The starting design was a nanobody for which modelling found no reliable placement on its target, the single-stranded DNA-binding protein of Francisella sp. SYW-9. Every structure and binding effect described here was computed rather than measured.

Target sequence: MSTLNRLTLIGRLGQDPEVKTTEKGLKIANFSIATNGGSKDNPTTTWHRLTVFDKSAEFVEQYYHKGDLVLVDGELENRAYNDKDGNKKYQLQIKVRRTQPLSSARSTNNSDNIPTMEDLNTVDDIAY

Starting nanobody: EVQLVESGGGLVQAGGSLRLSCVASGIIVSLETMAWYRQPPGNERDWVATIIGSSTVYADSVKGRFTVSRDNAKNTLYLQMNSLEPEDTATYYCWDFYRQIWGQGTLVTVSS

Modelled complex:
Amino acid sequence: MSTLNRLTLIGRLGQDPEVKTTEKGLKIANFSIATNGGSKDNPTTTWHRLTVFDKSAEFVEQYYHKGDLVLVDGELENRAYNDKDGNKKYQLQIKVRRTQPLSSARSTNNSDNIPTMEDLNTVDDIAY
Amino acid sequence: EVQLVESGGGLVQAGGSLRLSCVASGIIVSLETMAWYRQPPGNERDWVATIIGSSTVYADSVKGRFTVSRDNAKNTLYLQMNSLEPEDTATYYCWDFYRQIWGQGTLVTVSS
């Protein structure tokens, strides 16, 4: 039986996506979104680091900008890495499976064709 | 097959109310991530609201005036629109996130 690791967020981008391409040609986009929480008297902001691959990275590179409100669906990862001093560290991030722009911070005239993310194979397609 | 059928649109005076319905087949509305969008005449399609589980998120332009709800027995998504303004005039669409399927739309005209 497969485990389940899924989360869904709606939040605003803090900066334009950072995009890079690996030696093998895999496109990777990274960006963060903010969600608001807490109470009226003690509001909070939580930042979420997102990683998007391949066709989804091309999509977010083209359509996602600072301040945009977006929906993301994906899975949580606690990625291990070594810092410059060789110490093992962890960075919590979300591997995006599907995303949808909701509203733009910019005034644009492209609303007749609201972009949708290509299907990237869901958790069902990756089932263990 | 999955189908979404909107209804309940019509002509209404400013300040009035309407409730739109989106009857679904081929999916279970209570388990889906679904949304309402609208396309004003001659303009782009705009996001109105999204429902995920028991949570709803609204566009700033409609927050406090519009409410999304579901009826599990009827497999139906609703949009209750109150305090309508002429700027709310649009064709309203029901949308399913995972299937990326639109309904046919229902026209709402708000007269001043």

Residues are numbered sequentially along each chain, not by an antibody scheme. Substitutions are always in the binder.

The first design, T50→I in CDR2 with Y98→T in CDR3, came out ahead in the prediction and became the running best. The nanobody now had a defined position, with I50 against target I10 and L102, and a backbone hydrogen bond linking T98 to target R98. Isoleucine plausibly suited those hydrophobic strand residues better than threonine, though either substitution could have been responsible.

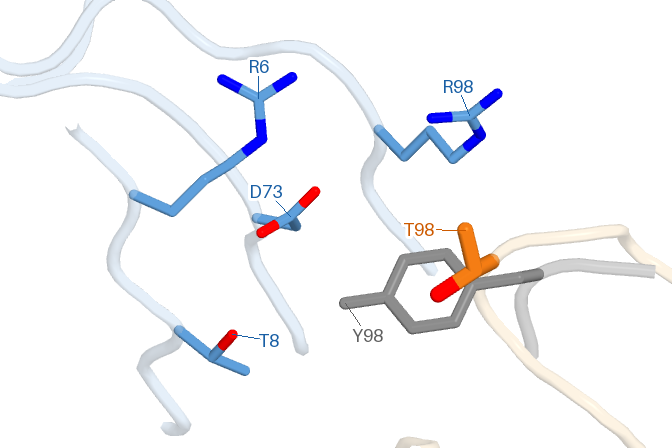
Y98→T near target R6, T8, D73 and R98, with the old side chain gray, the new one orange and target residues blue. Here and below, any dashes link polar atoms that lie close in one sampled model; the description keeps to bonds found in a majority of the models.

I52→L in CDR2 with F97→Y in CDR3 was inferior by the score. I52 had rested on target T8 and I10, and F97 on target L71, D73, R98 and T99, but the variant could not be placed reliably. Altered branching or the added hydroxyl may have spoiled the fit.

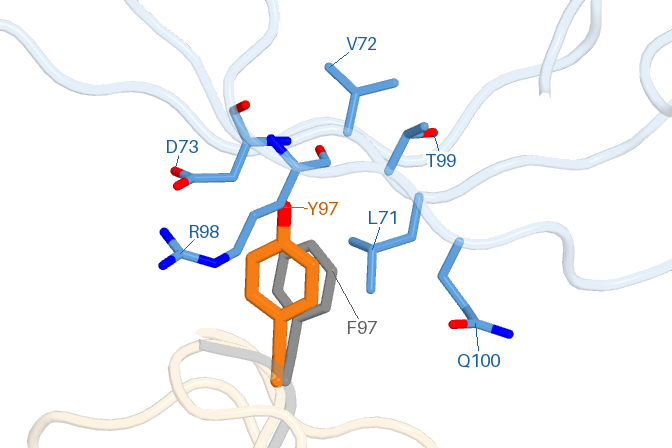
F97→Y laid onto the earlier pose, near target L71, D73, R98 and T99.

Together, F97→I and Q100→H in CDR3 were predicted to stabilize the complex greatly, and both were kept. I97 traded phenylalanine's contacts for target Q100. H100 hydrogen-bonded to that same residue, which the binder's glutamine had only grazed, and reached target T116.

The nanobody also shifted. Its framework Y37 gained a hydrogen bond to the backbone of target L102 and contact with target I114, while its D46 hydrogen-bonded to target S103. Binder W47 and V57 let go of target L102 and I10, respectively. The benefit may have come from this whole rearrangement.

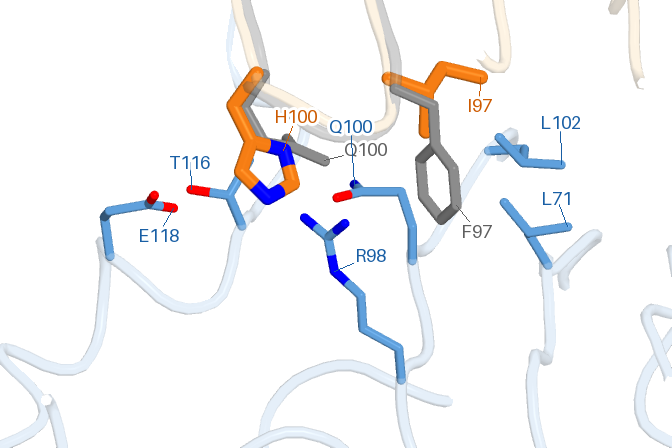
F97→I and Q100→H near target L71, Q100 and T116, with the old binder laid onto the new pose.

T33→I in CDR1 with T98→I finished level with the running best and was not adopted. The isoleucines settled against target L71 and R98, respectively, which the threonines had hardly reached. Extra contact alone did not guarantee a gain.

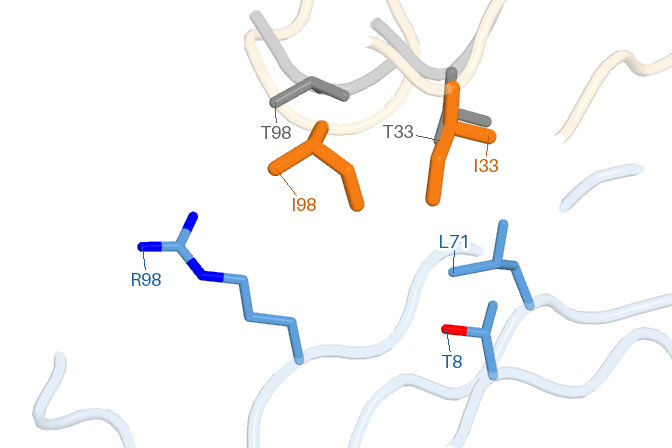
T33→I and T98→I with target T8, L71 and R98.

Pairing I50→M with I97→Y put the next design behind in the prediction. Position 50 left target I10 and L102 for L71, and position 97 left target Q100 for L71 and R98. The binder moved, gaining a salt bridge from its D60 to target R12 but losing its Y37 and D46 hydrogen bonds and the contact of its W95 with target I114. Those losses may have outweighed the gains.

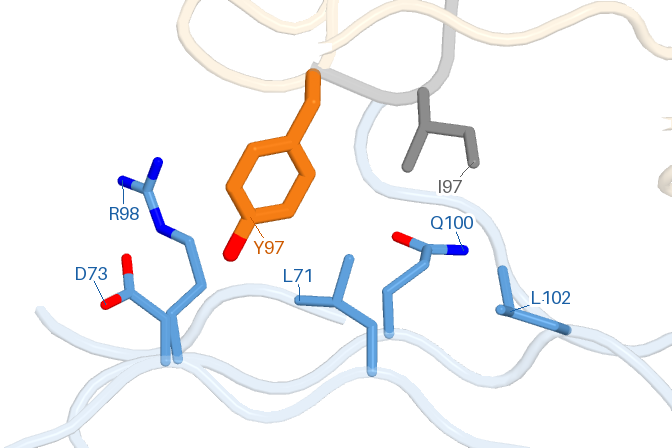
I97→Y among target L71, D73, R98 and Q100.

The CDR3 substitutions W95→M and T98→Y were predicted to destabilize the complex. Y98 spread over target L71, R98, T99 and Q100 and hydrogen-bonded to target D73. However, M95 lost tryptophan's hold on target Q100 and I114, and binder D46 lost its hydrogen bond. A cost at 95 could have masked a useful ring at 98.

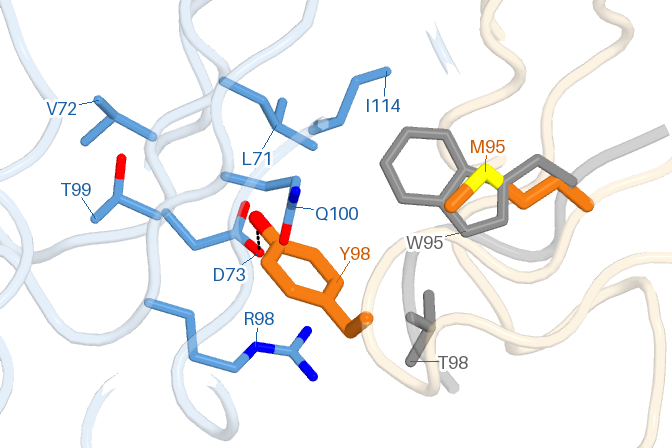
T98→Y and W95→M with target L71, D73, R98, Q100 and I114.

With I52→P and V57→A in CDR2, the design was far inferior by the score and had no dependable placement. V57 had only brushed target I10, whereas I52 had lain against target T8 and I10. Proline, which restricts the backbone and removes its amide hydrogen, was the likelier cause.

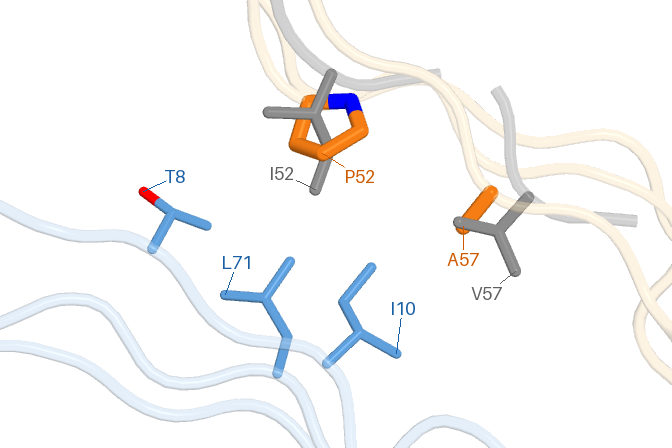
I52→P and V57→A near target T8, I10 and L71.

Combining I52→V with T98→W brought the design far ahead in the prediction, making it the running best. V52 kept target T8 but gave up I10. Where threonine had scarcely met target R98, tryptophan covered target L71, D73, R98, T99 and Q100, and binder I97 also gained target L71. The broad indole probably suited this surface because it can lie across both leucine and the carbon portions of polar side chains, although valine may have shared the credit.

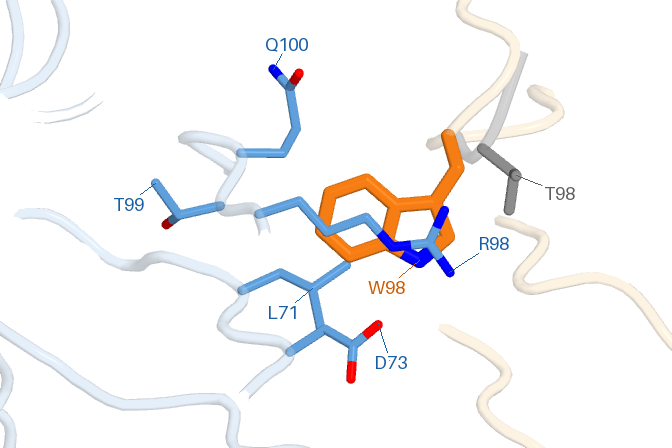
T98→W with target L71, D73, R98, T99 and Q100.

W95→N with I97→D was predicted to destabilize the complex severely. The binder sat differently, and N95 retained no stable contact. D97, replacing an isoleucine that had lain on target L71 and Q100, formed a salt bridge with target R98 but came close to the negative target D73. Repulsion and lost packing probably both hurt.

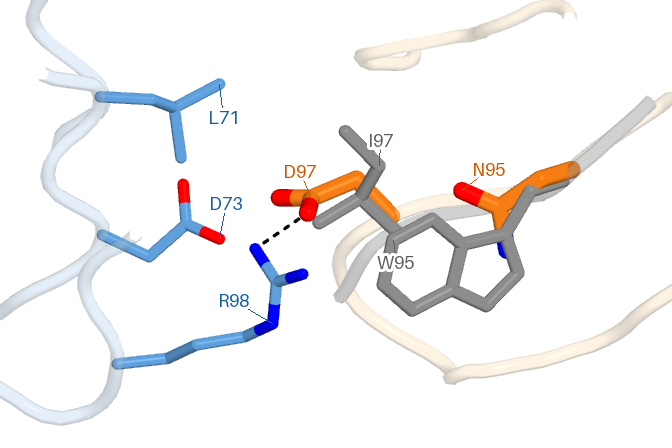
I97→D and W95→N with target L71, D73 and R98, the old binder laid onto the new pose.

The design carrying W95→S and H100→K fell far behind in the prediction. S95 had no lasting contact, and K100 merely skimmed target Q100 where histidine had rested on target T116. The binder shifted and lost its Y37 and D46 hydrogen bonds, suggesting that one or both of the replaced rings had helped position the framework.

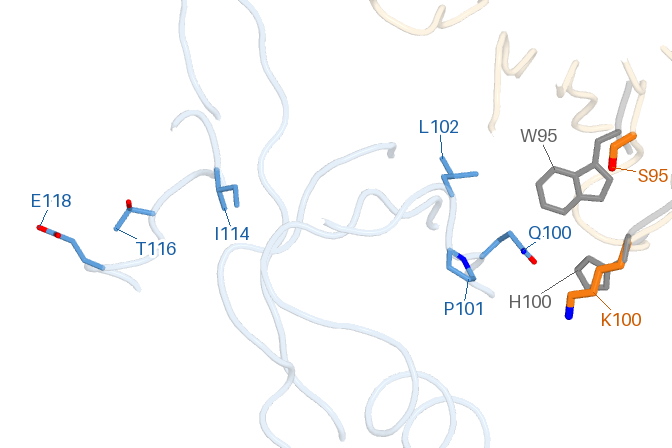
H100→K and W95→S near target Q100, L102, I114 and T116.

V52→I with W98→N proved far inferior by the score. I52 recovered target I10, but the small, polar N98 kept only a glancing contact with target R98, and binder I97 lost target L71. Uncovering the surface beneath the indole was a likely cost.

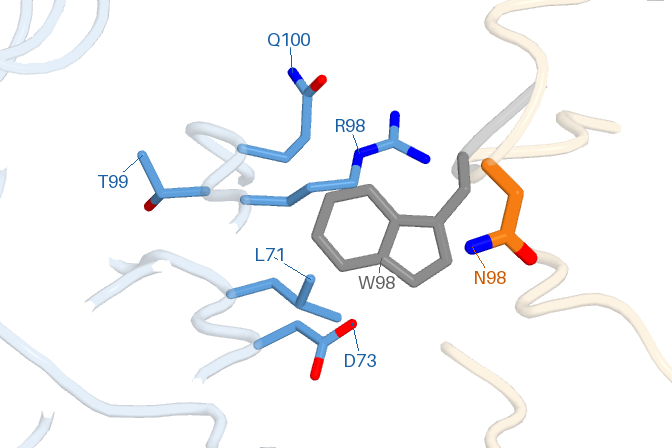
W98→N beside target L71, D73, R98, T99 and Q100.

For W98→L with H100→Q, the prediction was a large destabilization. The new glutamine still lay against target T116. Leucine, however, engaged only target R98, through packing and a backbone hydrogen bond, which suggested that hydrophobicity at 98 could not replace tryptophan's breadth.

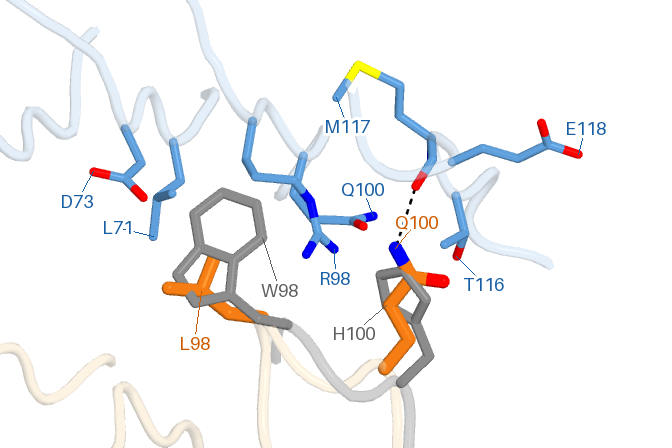
W98→L and H100→Q with target L71, R98, Q100 and T116.

W98→D with H100→Y came out behind in the prediction. D98 exchanged broad coverage for a salt bridge to target R98, and binder I97 lost target L71. Y100 kept target T116 and added packing on target I114 and a hydrogen bond to its backbone. These additions apparently did not make up for the indole.

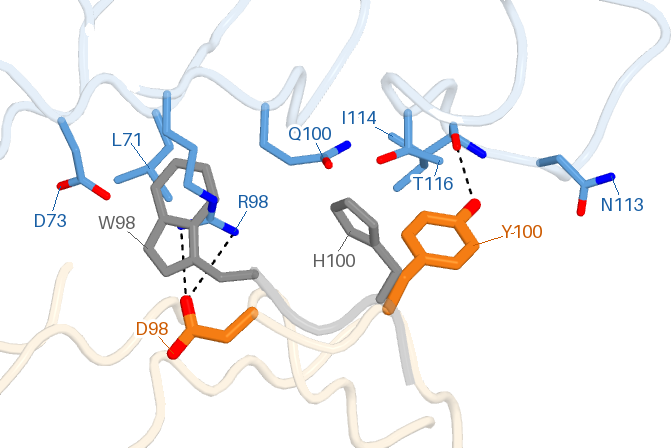
W98→D and H100→Y near target D73, R98, I114 and T116.

Substituting W98→Y and H100→N gave a design inferior by the score. N100 preserved the contact with target T116. Y98 held target L71 and R98 and hydrogen-bonded to target D73, but no longer covered target T99 and Q100. The smaller ring seemed only a partial replacement.

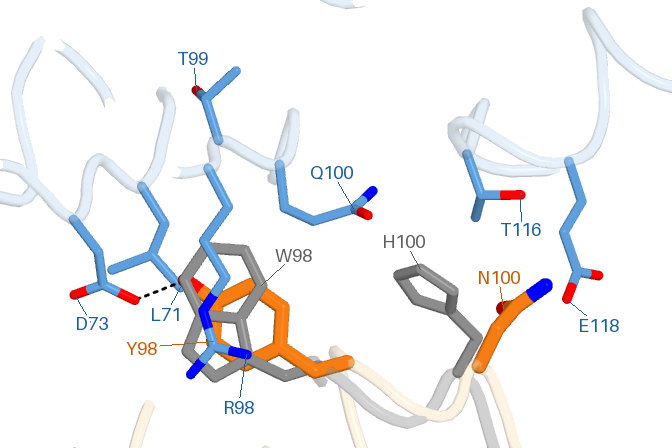
W98→Y and H100→N with target L71, D73, R98 and T116.

T33→I with W95→R was predicted to destabilize the complex. I33 again reached target L71, but R95 only grazed target Q100, P101, L102 and I114. Binder W47, I97 and H100 gained contacts, while V52 lost target T8. Flexible, charged arginine probably filled tryptophan's space poorly.

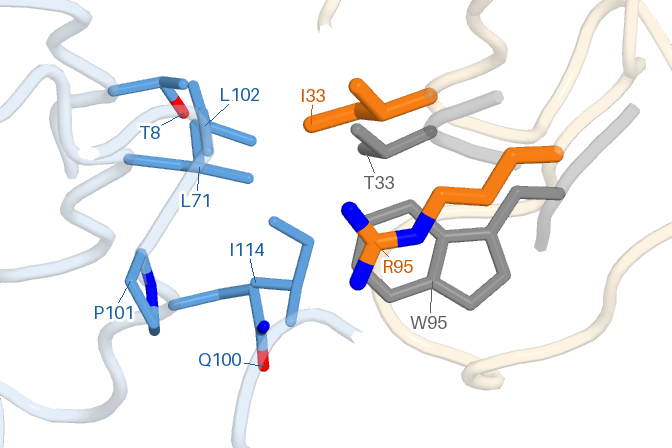
W95→R and T33→I near target T8, L71, Q100 and I114.

The combination of T33→S and V52→I landed far behind in the prediction. Position 33 stayed marginal, brushing target T8 instead of L71, and I52 regained target I10. The local contacts did not explain so large a drop, though the binder shifted and its W95 parted from target I114.

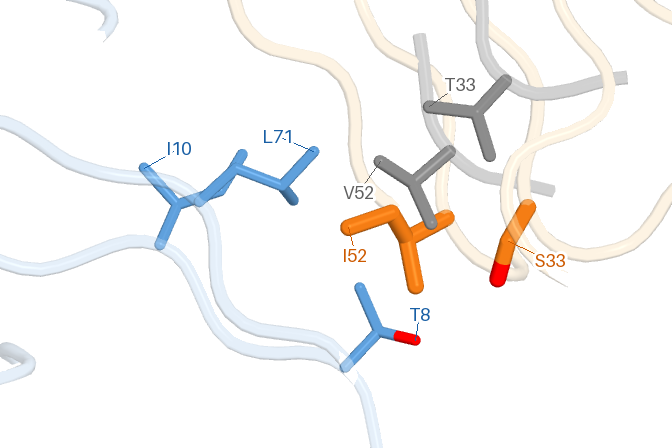
V52→I and T33→S with target T8, I10 and L71.

W95→D with W98→F was far inferior by the score. F98 kept tryptophan's partners except target D73, but D95 made no persistent contact. The binder moved, losing its Y37 and D46 hydrogen bonds and the contact of its I97 with target L71. Replacing the ring at 95 with a short acid was probably the larger cost.

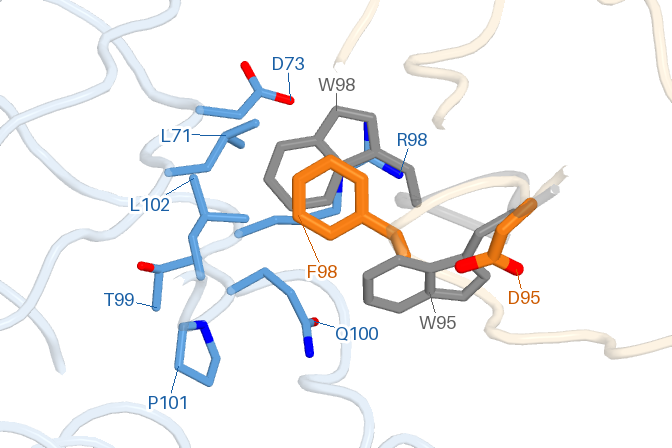
W98→F and W95→D near target L71, D73, R98, Q100 and L102.

The best design overall came from the I52→V and T98→W step. Relative to the start it carried T50→I, I52→V, F97→I, Y98→W and Q100→H, and it came out far ahead in the prediction, with a confidently modelled interface.

Final nanobody: EVQLVESGGGLVQAGGSLRLSCVASGIIVSLETMAWYRQPPGNERDWVAIIVGSSTVYADSVKGRFTVSRDNAKNTLYLQMNSLEPEDTATYYCWDIWRHIWGQGTLVTVSS

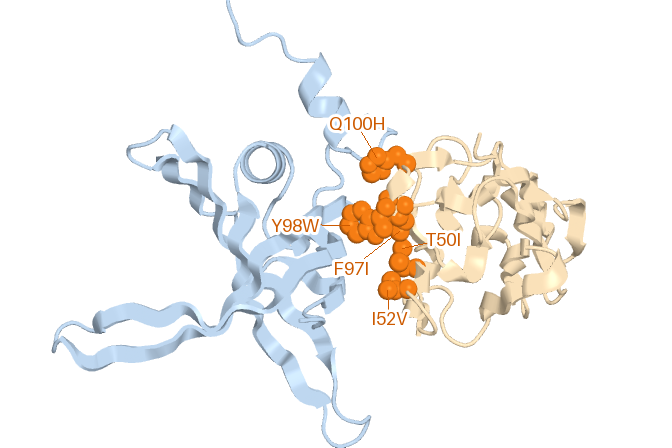
The final complex, with the target pale blue, the binder pale orange and side chains that differ from the start as orange spheres.

The predictions favored broad packing across the target's strands and the loop around its I114, although no substitution was tested alone. Two binder tryptophans were central: W98 over target L71, D73, R98, T99 and Q100, and W95 against target Q100 and I114. Around them, the favored binder had branched hydrophobic side chains, with I50 on target I10 and L102, V52 on target T8 and I97 on target L71 and Q100, plus histidine at 100 against target T116. Its framework contributed hydrogen bonds from Y37 and D46, while its E44, W47 and W102 met target S111, L69 and I114, respectively.

The predictions disfavored designs that replaced either CDR3 tryptophan, put proline at binder position 52, or traded packing at binder 97 or 98 for an aspartate paired with target R98. Every design that lost the Y37 or D46 hydrogen bond on the binder's framework also fell behind, whatever it gained elsewhere.